Substitutions in a minibinder against a Bacillales DUF1653 protein

The target is a DUF1653 domain-containing protein from Bacillales, or possibly one domain of it: MYKENGIDFEVGRCYRHFKGMLYYVIGIGEHTETHELQVCYKALYGDNKLHFRPYDMFIEEVPEDKQPENVTGQTYRFEPFEAKQVI

The starting binder is a helical protein of 90 residues: GSASEEDLLNIQAGIARLAFQGISEKNIKKLNKVITLYYKGKKAAIEYAKNQKKELEKNAKDPENQRLIKVYEKILAILERMPDSLSLSQ

Predicted starting complex, target first:
């Protein structure tokens, strides 16, 4: 069950992006210059690059102009993924 | 997603957990490459994982190597039961 205006957010949790890739949220913090809340997360593919995104964008629904790229059919840009410990 | 898609996602999440637990960046990149190779074909991923396990066994006294040998064994068991290719939603 998602929040009225966003997903259930938690640091240390896996999320599936609407394109199907997994990310791991390692932190959240305030941008020192703009005071905007930023989510820090790591790609679980390729070179495991770090990404930053405004909190409000991280928890939002898939934007209308991005729906053609929504291959998972999920409502939100990122949705919690309940990983099983297999390794 | 299908059970095979879920297995692949669970492996990815496990690799991230290992990175958080302090497994070296070098070894994490090798584990991620298994996933990348699976998208090209199951056989390529299995062959690569077997070779990485063999390399780790050359210094099996190293605690990180001991942990990763077991990790590769689990990954190989999962890959062996997966289909030859995976159709994923993206």
């Amino acid at each position: 069950m998602y929040k009225e205006n966003g997903i259930d957010f938690e640091v240390g949790r896996c999320y599936r992006h609407f394109k199907g890739m997994l990310y791991y949220v390692i932190g959240i913090g305030e941008h020192t210059e703009t005071h905007e809340l930023q989510v820090c997360y790591k790609a679980l593919y390729g070179d495991n690059k770090l990404h930053f995104r405004p909190y409000d964008m991280f928890i939002e629904e898939v934007p209308e102009d991005k729906q053609p790229e929504n291959v998972t059919g999920q409502t939100y840009r990122f949705e919690p993924f309940e990983a099983k410990q297999v390794i | 997603g299908s059970a095979s898609e879920e297995d692949l996602l669970n492996i990815q999440a496990g690799i991230a957990r290992l990175a958080f637990q302090g497994i070296s960046e070098k070894n994490i990149k090798k584990l991620n490459k298994v996933i990348t190779l699976y998208y090209k074909g199951k056989k390529a991923a299995i062959e690569y994982a077997k070779n990485q396990k063999k390399e780790l066994e050359k210094n099996a006294k190293d605690p990180e190597n001991q942990r990763l040998i077991k990790v590769y064994e689990k990954i190989l068991a999962i890959l062996e039961r997966m289909p030859d290719s995976l159709s994923l939603s993206q």

The target site combines strand residues, including L22, Y24, I26 and K42, with loops spanning L44 to N48 and F81 to I87. It offers nonpolar side chains for burial and polar groups for hydrogen bonding. The binder meets it with helices 1, 2 and 4.

All structures and binding changes here are computed from modelled interfaces, and none is measured. Each round alters the parent sequence, meaning the best design so far, and is compared with it.

Round 1. If V71I were made, binding would probably be about the same. Binder V71, in helix 4, rests against target I87, and isoleucine does likewise. The extra carbon preserves a nonpolar contact but finds no new partner. The parent sequence is kept.

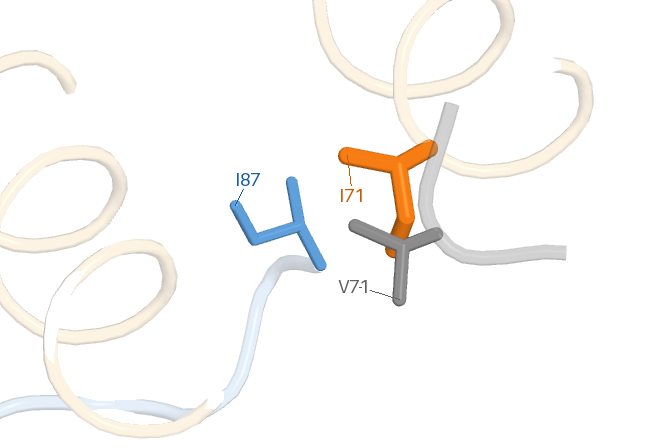
V71I beside target I87, with the old side chain gray, the new one orange and target residues blue. Throughout, dashed lines are the polar contacts of just the one model drawn; the text goes by what most predictions agree on, which may be fewer bonds.

Round 2. Together, L9W, I11W and S89I are likely neutral for binding. In helix 1, W9 keeps the leucine's contacts with target L22 and F81, reaches target R16 and T72, and hydrogen-bonds to the backbone of target G20. W11 settles against target I87, which I11 only grazed, while the loop residue I89 stays marginal. However, binder I75 loses its contact with I87, so gains and losses may cancel. None of the substitutions is retained.

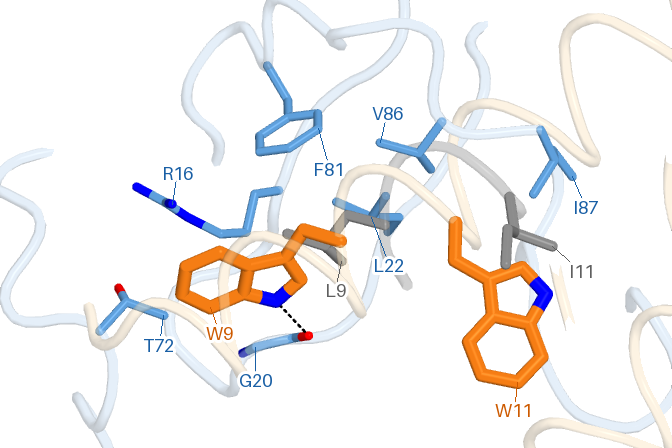
L9W and I11W with target R16, G20, L22, T72, F81, V86 and I87.

Round 3. Carrying Q90P, the binder is predicted to be essentially unchanged in binding. Its last residue brushes target K19 as glutamine and target V71 as proline. Such a peripheral position probably contributes little in either form, and the parent sequence stands.

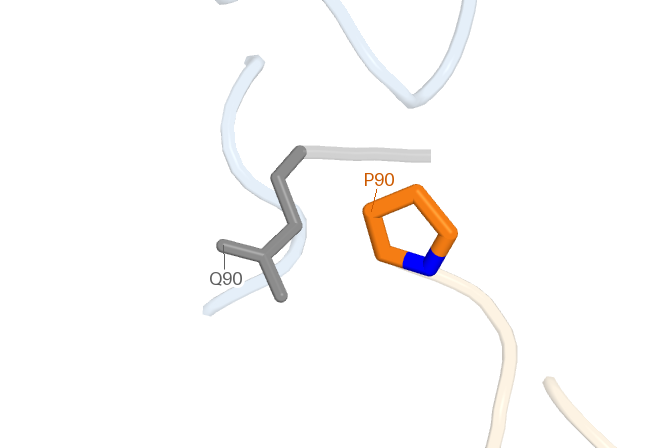
Q90P, with the old binder laid onto the new pose and no target residue near enough to draw.

Round 4. In comparison to the parent sequence, the binder carrying G14M, R17H and S89F shows a predicted loss of affinity. In the parent's helix 1, G14 lies just within reach of target I87 and R17 leans on target Q85; S89 is peripheral. Methionine may crowd a space that glycine leaves open, but the variant cannot be placed reliably on the target, so the cause is unresolved. It is discarded.

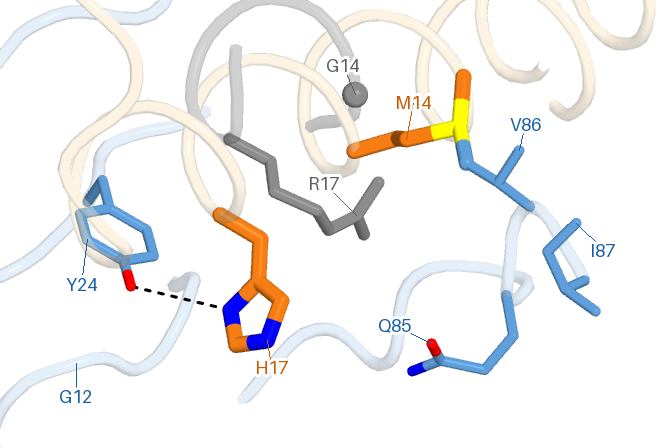
R17H and G14M with target G12, Y24, Q85, V86 and I87.

Round 5. The N32Q, K74M, S89N variant's predicted grip on the target is looser than before. Binder N32, in helix 2, hydrogen-bonds to target N48, and K74, in helix 4, lies against target I87. Glutamine could carry the amide out of position, and methionine removes a charge. With no dependable model of the complex, neither explanation can be singled out. The parent sequence is kept.

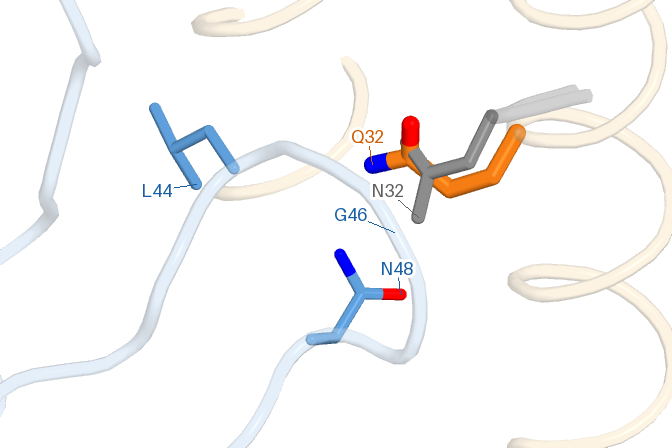
N32Q with target L44, G46 and N48.

Round 6. S89Q yields a binder that is expected to grip the target about as firmly as the parent sequence. Serine scarcely reaches target K19, and glutamine finds no lasting partner. As in round 3, the binder's tail seems to matter little, and the change is dropped.

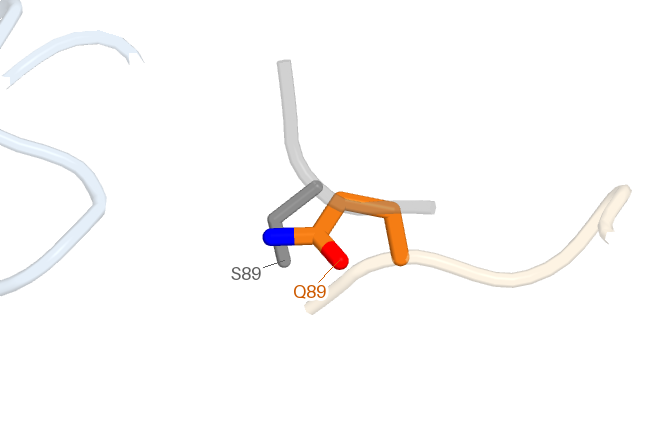
S89Q, with the old binder laid onto the new pose and no target residue close enough to show.

Round 7. If R17G and N32W were made, binding would probably be greatly improved. W32 gives up the asparagine's hydrogen bond and instead lies against target K42 and N48; a broad indole ring is well suited to covering the hydrocarbon part of a lysine. G17 loses the arginine's contact with target Q85 and only skims target Y24.

The whole binder also shifts. Target L44 loses binder A16 but gains binder L9 and Q12, and Q12 hydrogen-bonds to its backbone. Removing the long arginine may permit this seating while the tryptophan stabilizes it, although neither substitution is tested alone. Both enter the parent sequence.

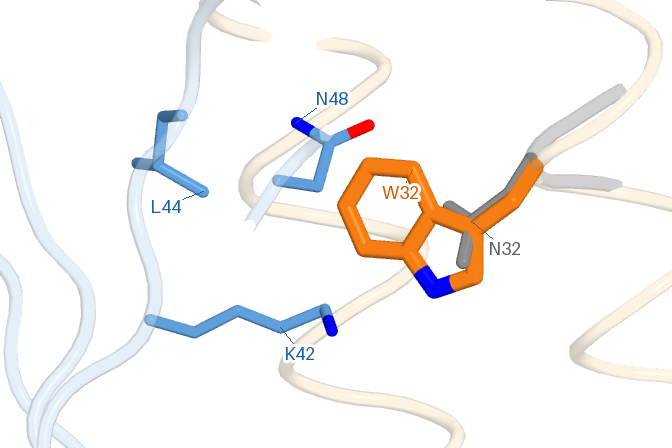
N32W with target K42, L44 and N48, the old binder laid onto the new pose.

Round 8. The pair Q12L and F20L is likely very detrimental to binding. In the parent's helix 1, Q12 lies against target L44 and hydrogen-bonds to target N48 and the backbone of L44 and Y45. F20 covers target V11, G12 and Y24. Leucine at position 12 cannot supply those hydrogen bonds, a plausible reason for the loss, though the variant has no trustworthy placement. The pair is rejected.

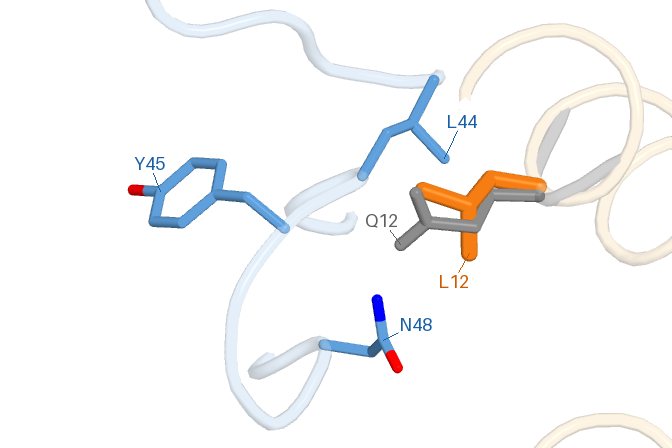
Q12L with target L44, Y45 and N48, the variant laid onto the earlier design's pose.

Round 9. Carrying F20L alone, the binder is improved in predicted binding. Leucine keeps the contact with target Y24 and exchanges target V11 and G12 for I26. A smaller, branched side chain may fit this nonpolar strand surface better than a flat ring. The result also points to Q12L as the damaging change in round 8. F20L joins the parent sequence.

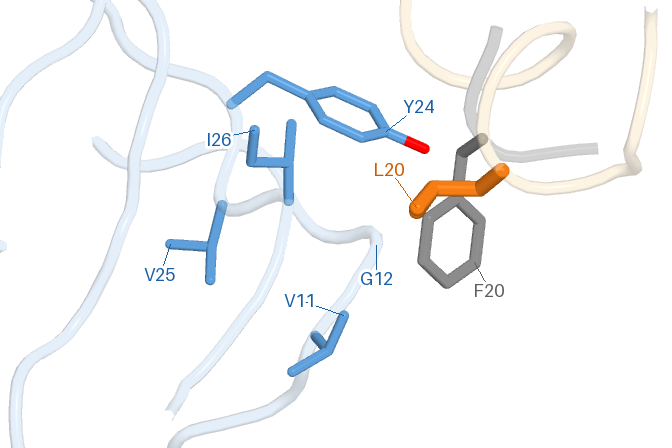
F20L with target V11, G12, Y24, V25 and I26.

Round 10. In comparison to the parent sequence, the binder carrying N10K, I11R and A16L shows a large predicted loss of affinity. In helix 1, N10 hydrogen-bonds to the backbone of target K84 and contacts K84 and V86. I11 is at the fringe of target V86 and I87, and A16 sits against target Y24. The changes remove an amide, put positive charges near K84 and enlarge a small contact residue. Any of these could explain why no convincing complex emerges, and all are dropped.

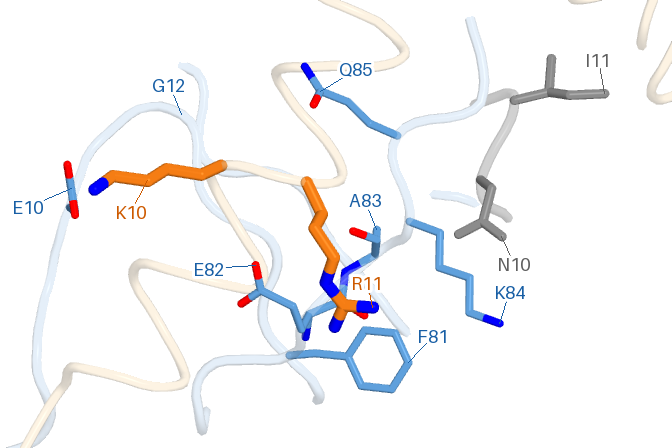
N10K and I11R with target E10, G12 and F81 through Q85, the variant laid onto the earlier design's pose.

Round 11. The L9Q, G17Q, W32S variant's modelled grip is far looser than before. Binder L9 nestles among target L22, L44 and F81, a nonpolar cluster poorly suited to glutamine's amide. Serine cannot span target K42 and N48 as W32 does, and Q17 restores bulk near target Y24. The variant's position is uncertain and the three effects cannot be separated. The parent sequence stands.

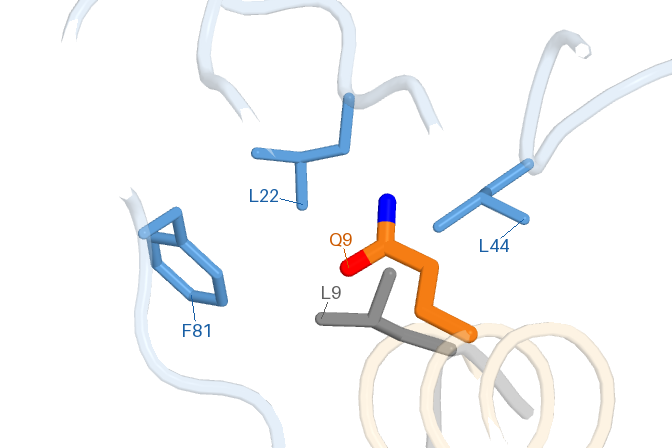
L9Q with target L22, L44 and F81, the variant laid onto the earlier design's pose.

Round 12. Combining G17Q, L20F and W32S yields a binder predicted to grip the target much less firmly. Again it has no reliable placement. L9 is intact this time, and phenylalanine at position 20, beside target Y24, was compatible with the complex in round 7. Suspicion therefore falls on the changes shared with round 11, which suggests that G17, W32 or both support the shifted seating. Nothing is carried forward.

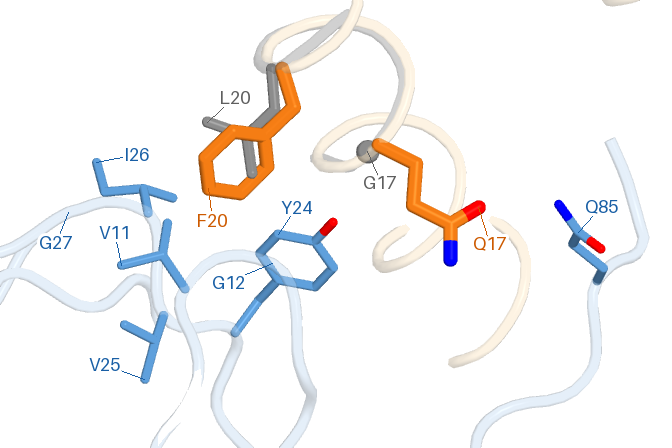
L20F and G17Q with target V11, G12, Y24 through G27 and Q85, the variant laid onto the earlier design's pose.

Round 13. If V71I were made in the current parent sequence, binding would probably be little affected. Both side chains still meet target I87, so the intervening changes have apparently created no use for the extra carbon. Valine stays.

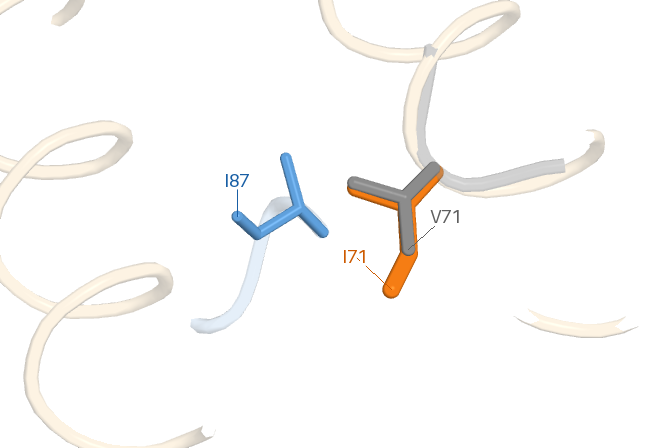
V71I next to target I87.

Round 14. E6Y with L18S is likely highly detrimental to binding. Binder E6, in helix 1, forms a salt bridge with target K84, which uncharged tyrosine cannot reproduce. Binder L18 makes only glancing contact with target I87, but serine favors helices less than leucine and could weaken the fold. No credible bound structure is available to distinguish these effects, and the variant is set aside.

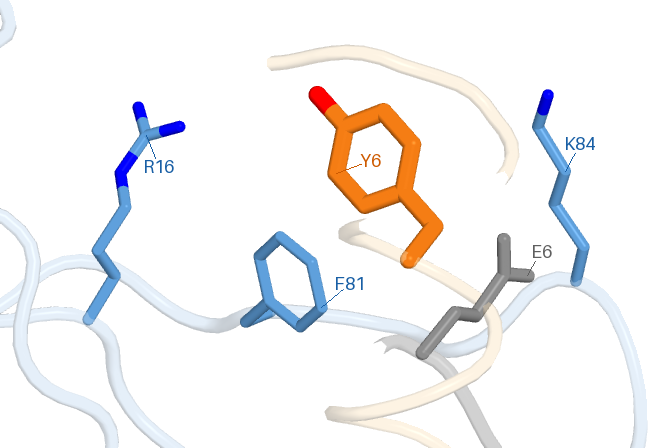
E6Y with target R16, F81 and K84.

Round 15. Carrying Q12S, Y39E and I78F, the binder is severely impaired in predicted binding and cannot be positioned with confidence. Serine is probably too short for the hydrogen bonds that Q12 makes to target L44, Y45 and N48, consistent with round 8. Yet Y39E also adds charge to helix 2 near target Y45 and G46, and I78F enlarges a helix 4 residue that abuts target V86. The blame may be shared, and the parent sequence is kept.

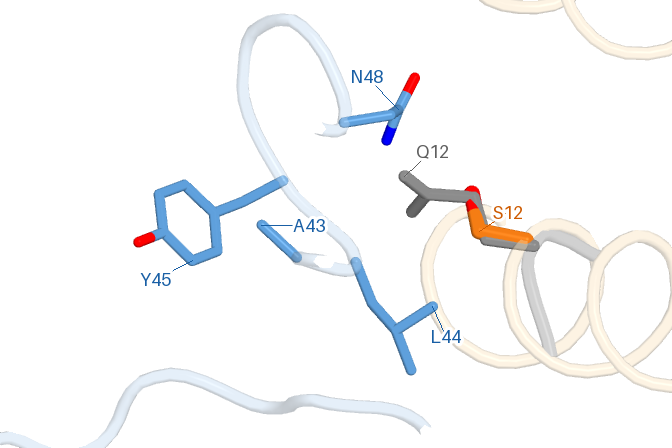
Q12S with target A43, L44, Y45 and N48.

Round 16. In comparison to the parent sequence, the binder carrying Y39F and K74L shows a steep predicted loss of affinity, with no well-defined complex. Y39 only brushes target Y45 and G46, and leucine might seem a good replacement for K74 against target I87, so the contacts do not explain the result. Both variants that make position 74 nonpolar fare worse, but each carries other changes. Neither substitution is adopted.

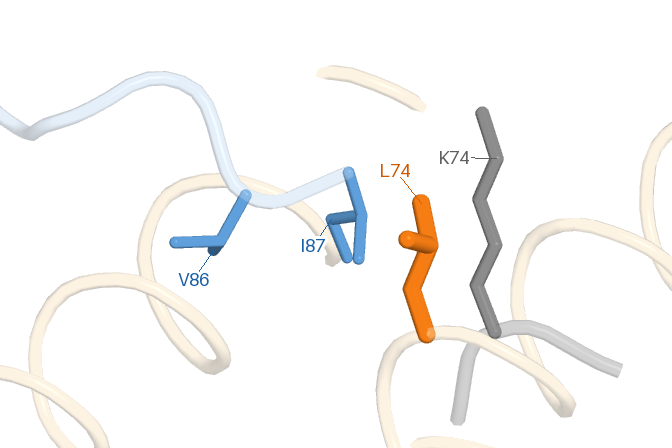
K74L with target V86 and I87.

Round 17. The Q21R, K61D, V71I variant's predicted grip is tighter than before. Binder positions 21 and 61 lie in loops and have no persistent target contact before or after, while I71 meets target I87 just as valine did. Since V71I alone was neutral in rounds 1 and 13, the loop changes probably contribute, perhaps through charge or conformation, but the contacts do not show how. All three enter the parent sequence.

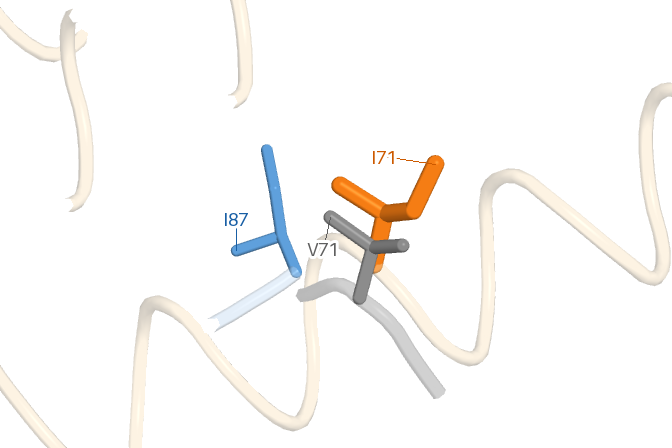
V71I alongside target I87.

The best design overall comes from round 17 and carries R17G, F20L, Q21R, N32W, K61D and V71I. Its interface is modelled with confidence, and its predicted binding is far better than that of the starting binder.

Its sequence is: GSASEEDLLNIQAGIAGLALRGISEKNIKKLWKVITLYYKGKKAAIEYAKNQKKELEKNADDPENQRLIKIYEKILAILERMPDSLSLSQ

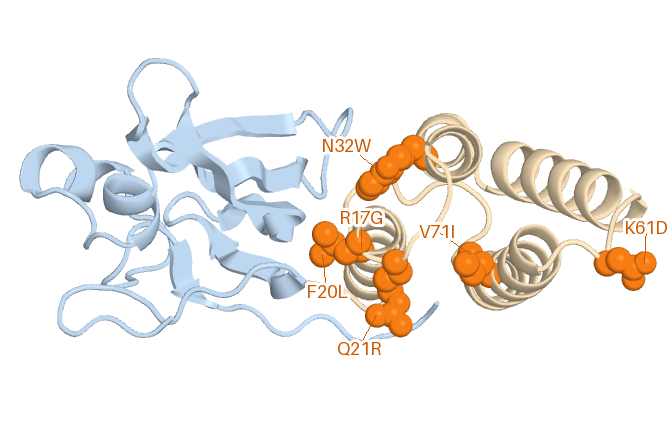
The final complex, with the target pale blue, the binder pale orange and side chains that differ from the start as orange spheres.

For this target, the predictions favor a helix 1 that combines nonpolar contacts with well-placed polar groups. Binder position 9 suits a hydrophobic residue against target L22, L44 and F81. Position 20 favors leucine over phenylalanine, meeting target V11, Y24 and I26 in the final model, with the small A16 also against Y24. Among the polar residues, Q12 has the strongest support, bonding to the target's L44 to N48 loop. Binder E6 and N10 engage the charge and backbone of target K84, respectively, though neither is varied alone.

On helix 2, the predictions favor tryptophan at position 32 against target K42 and N48, paired with glycine at position 17 of helix 1. On helix 4, valine or isoleucine at position 71, together with K74, I75 and I78, covers target V86 and I87. The binder's tail offers little predicted gain.

The clearest change to avoid is removing the amide of Q12. Variants that undo the G17 and W32 pair, strip the charge from E6 or K74, or enlarge G14 or A16 are also disfavored, with the caution that each involves several substitutions at once.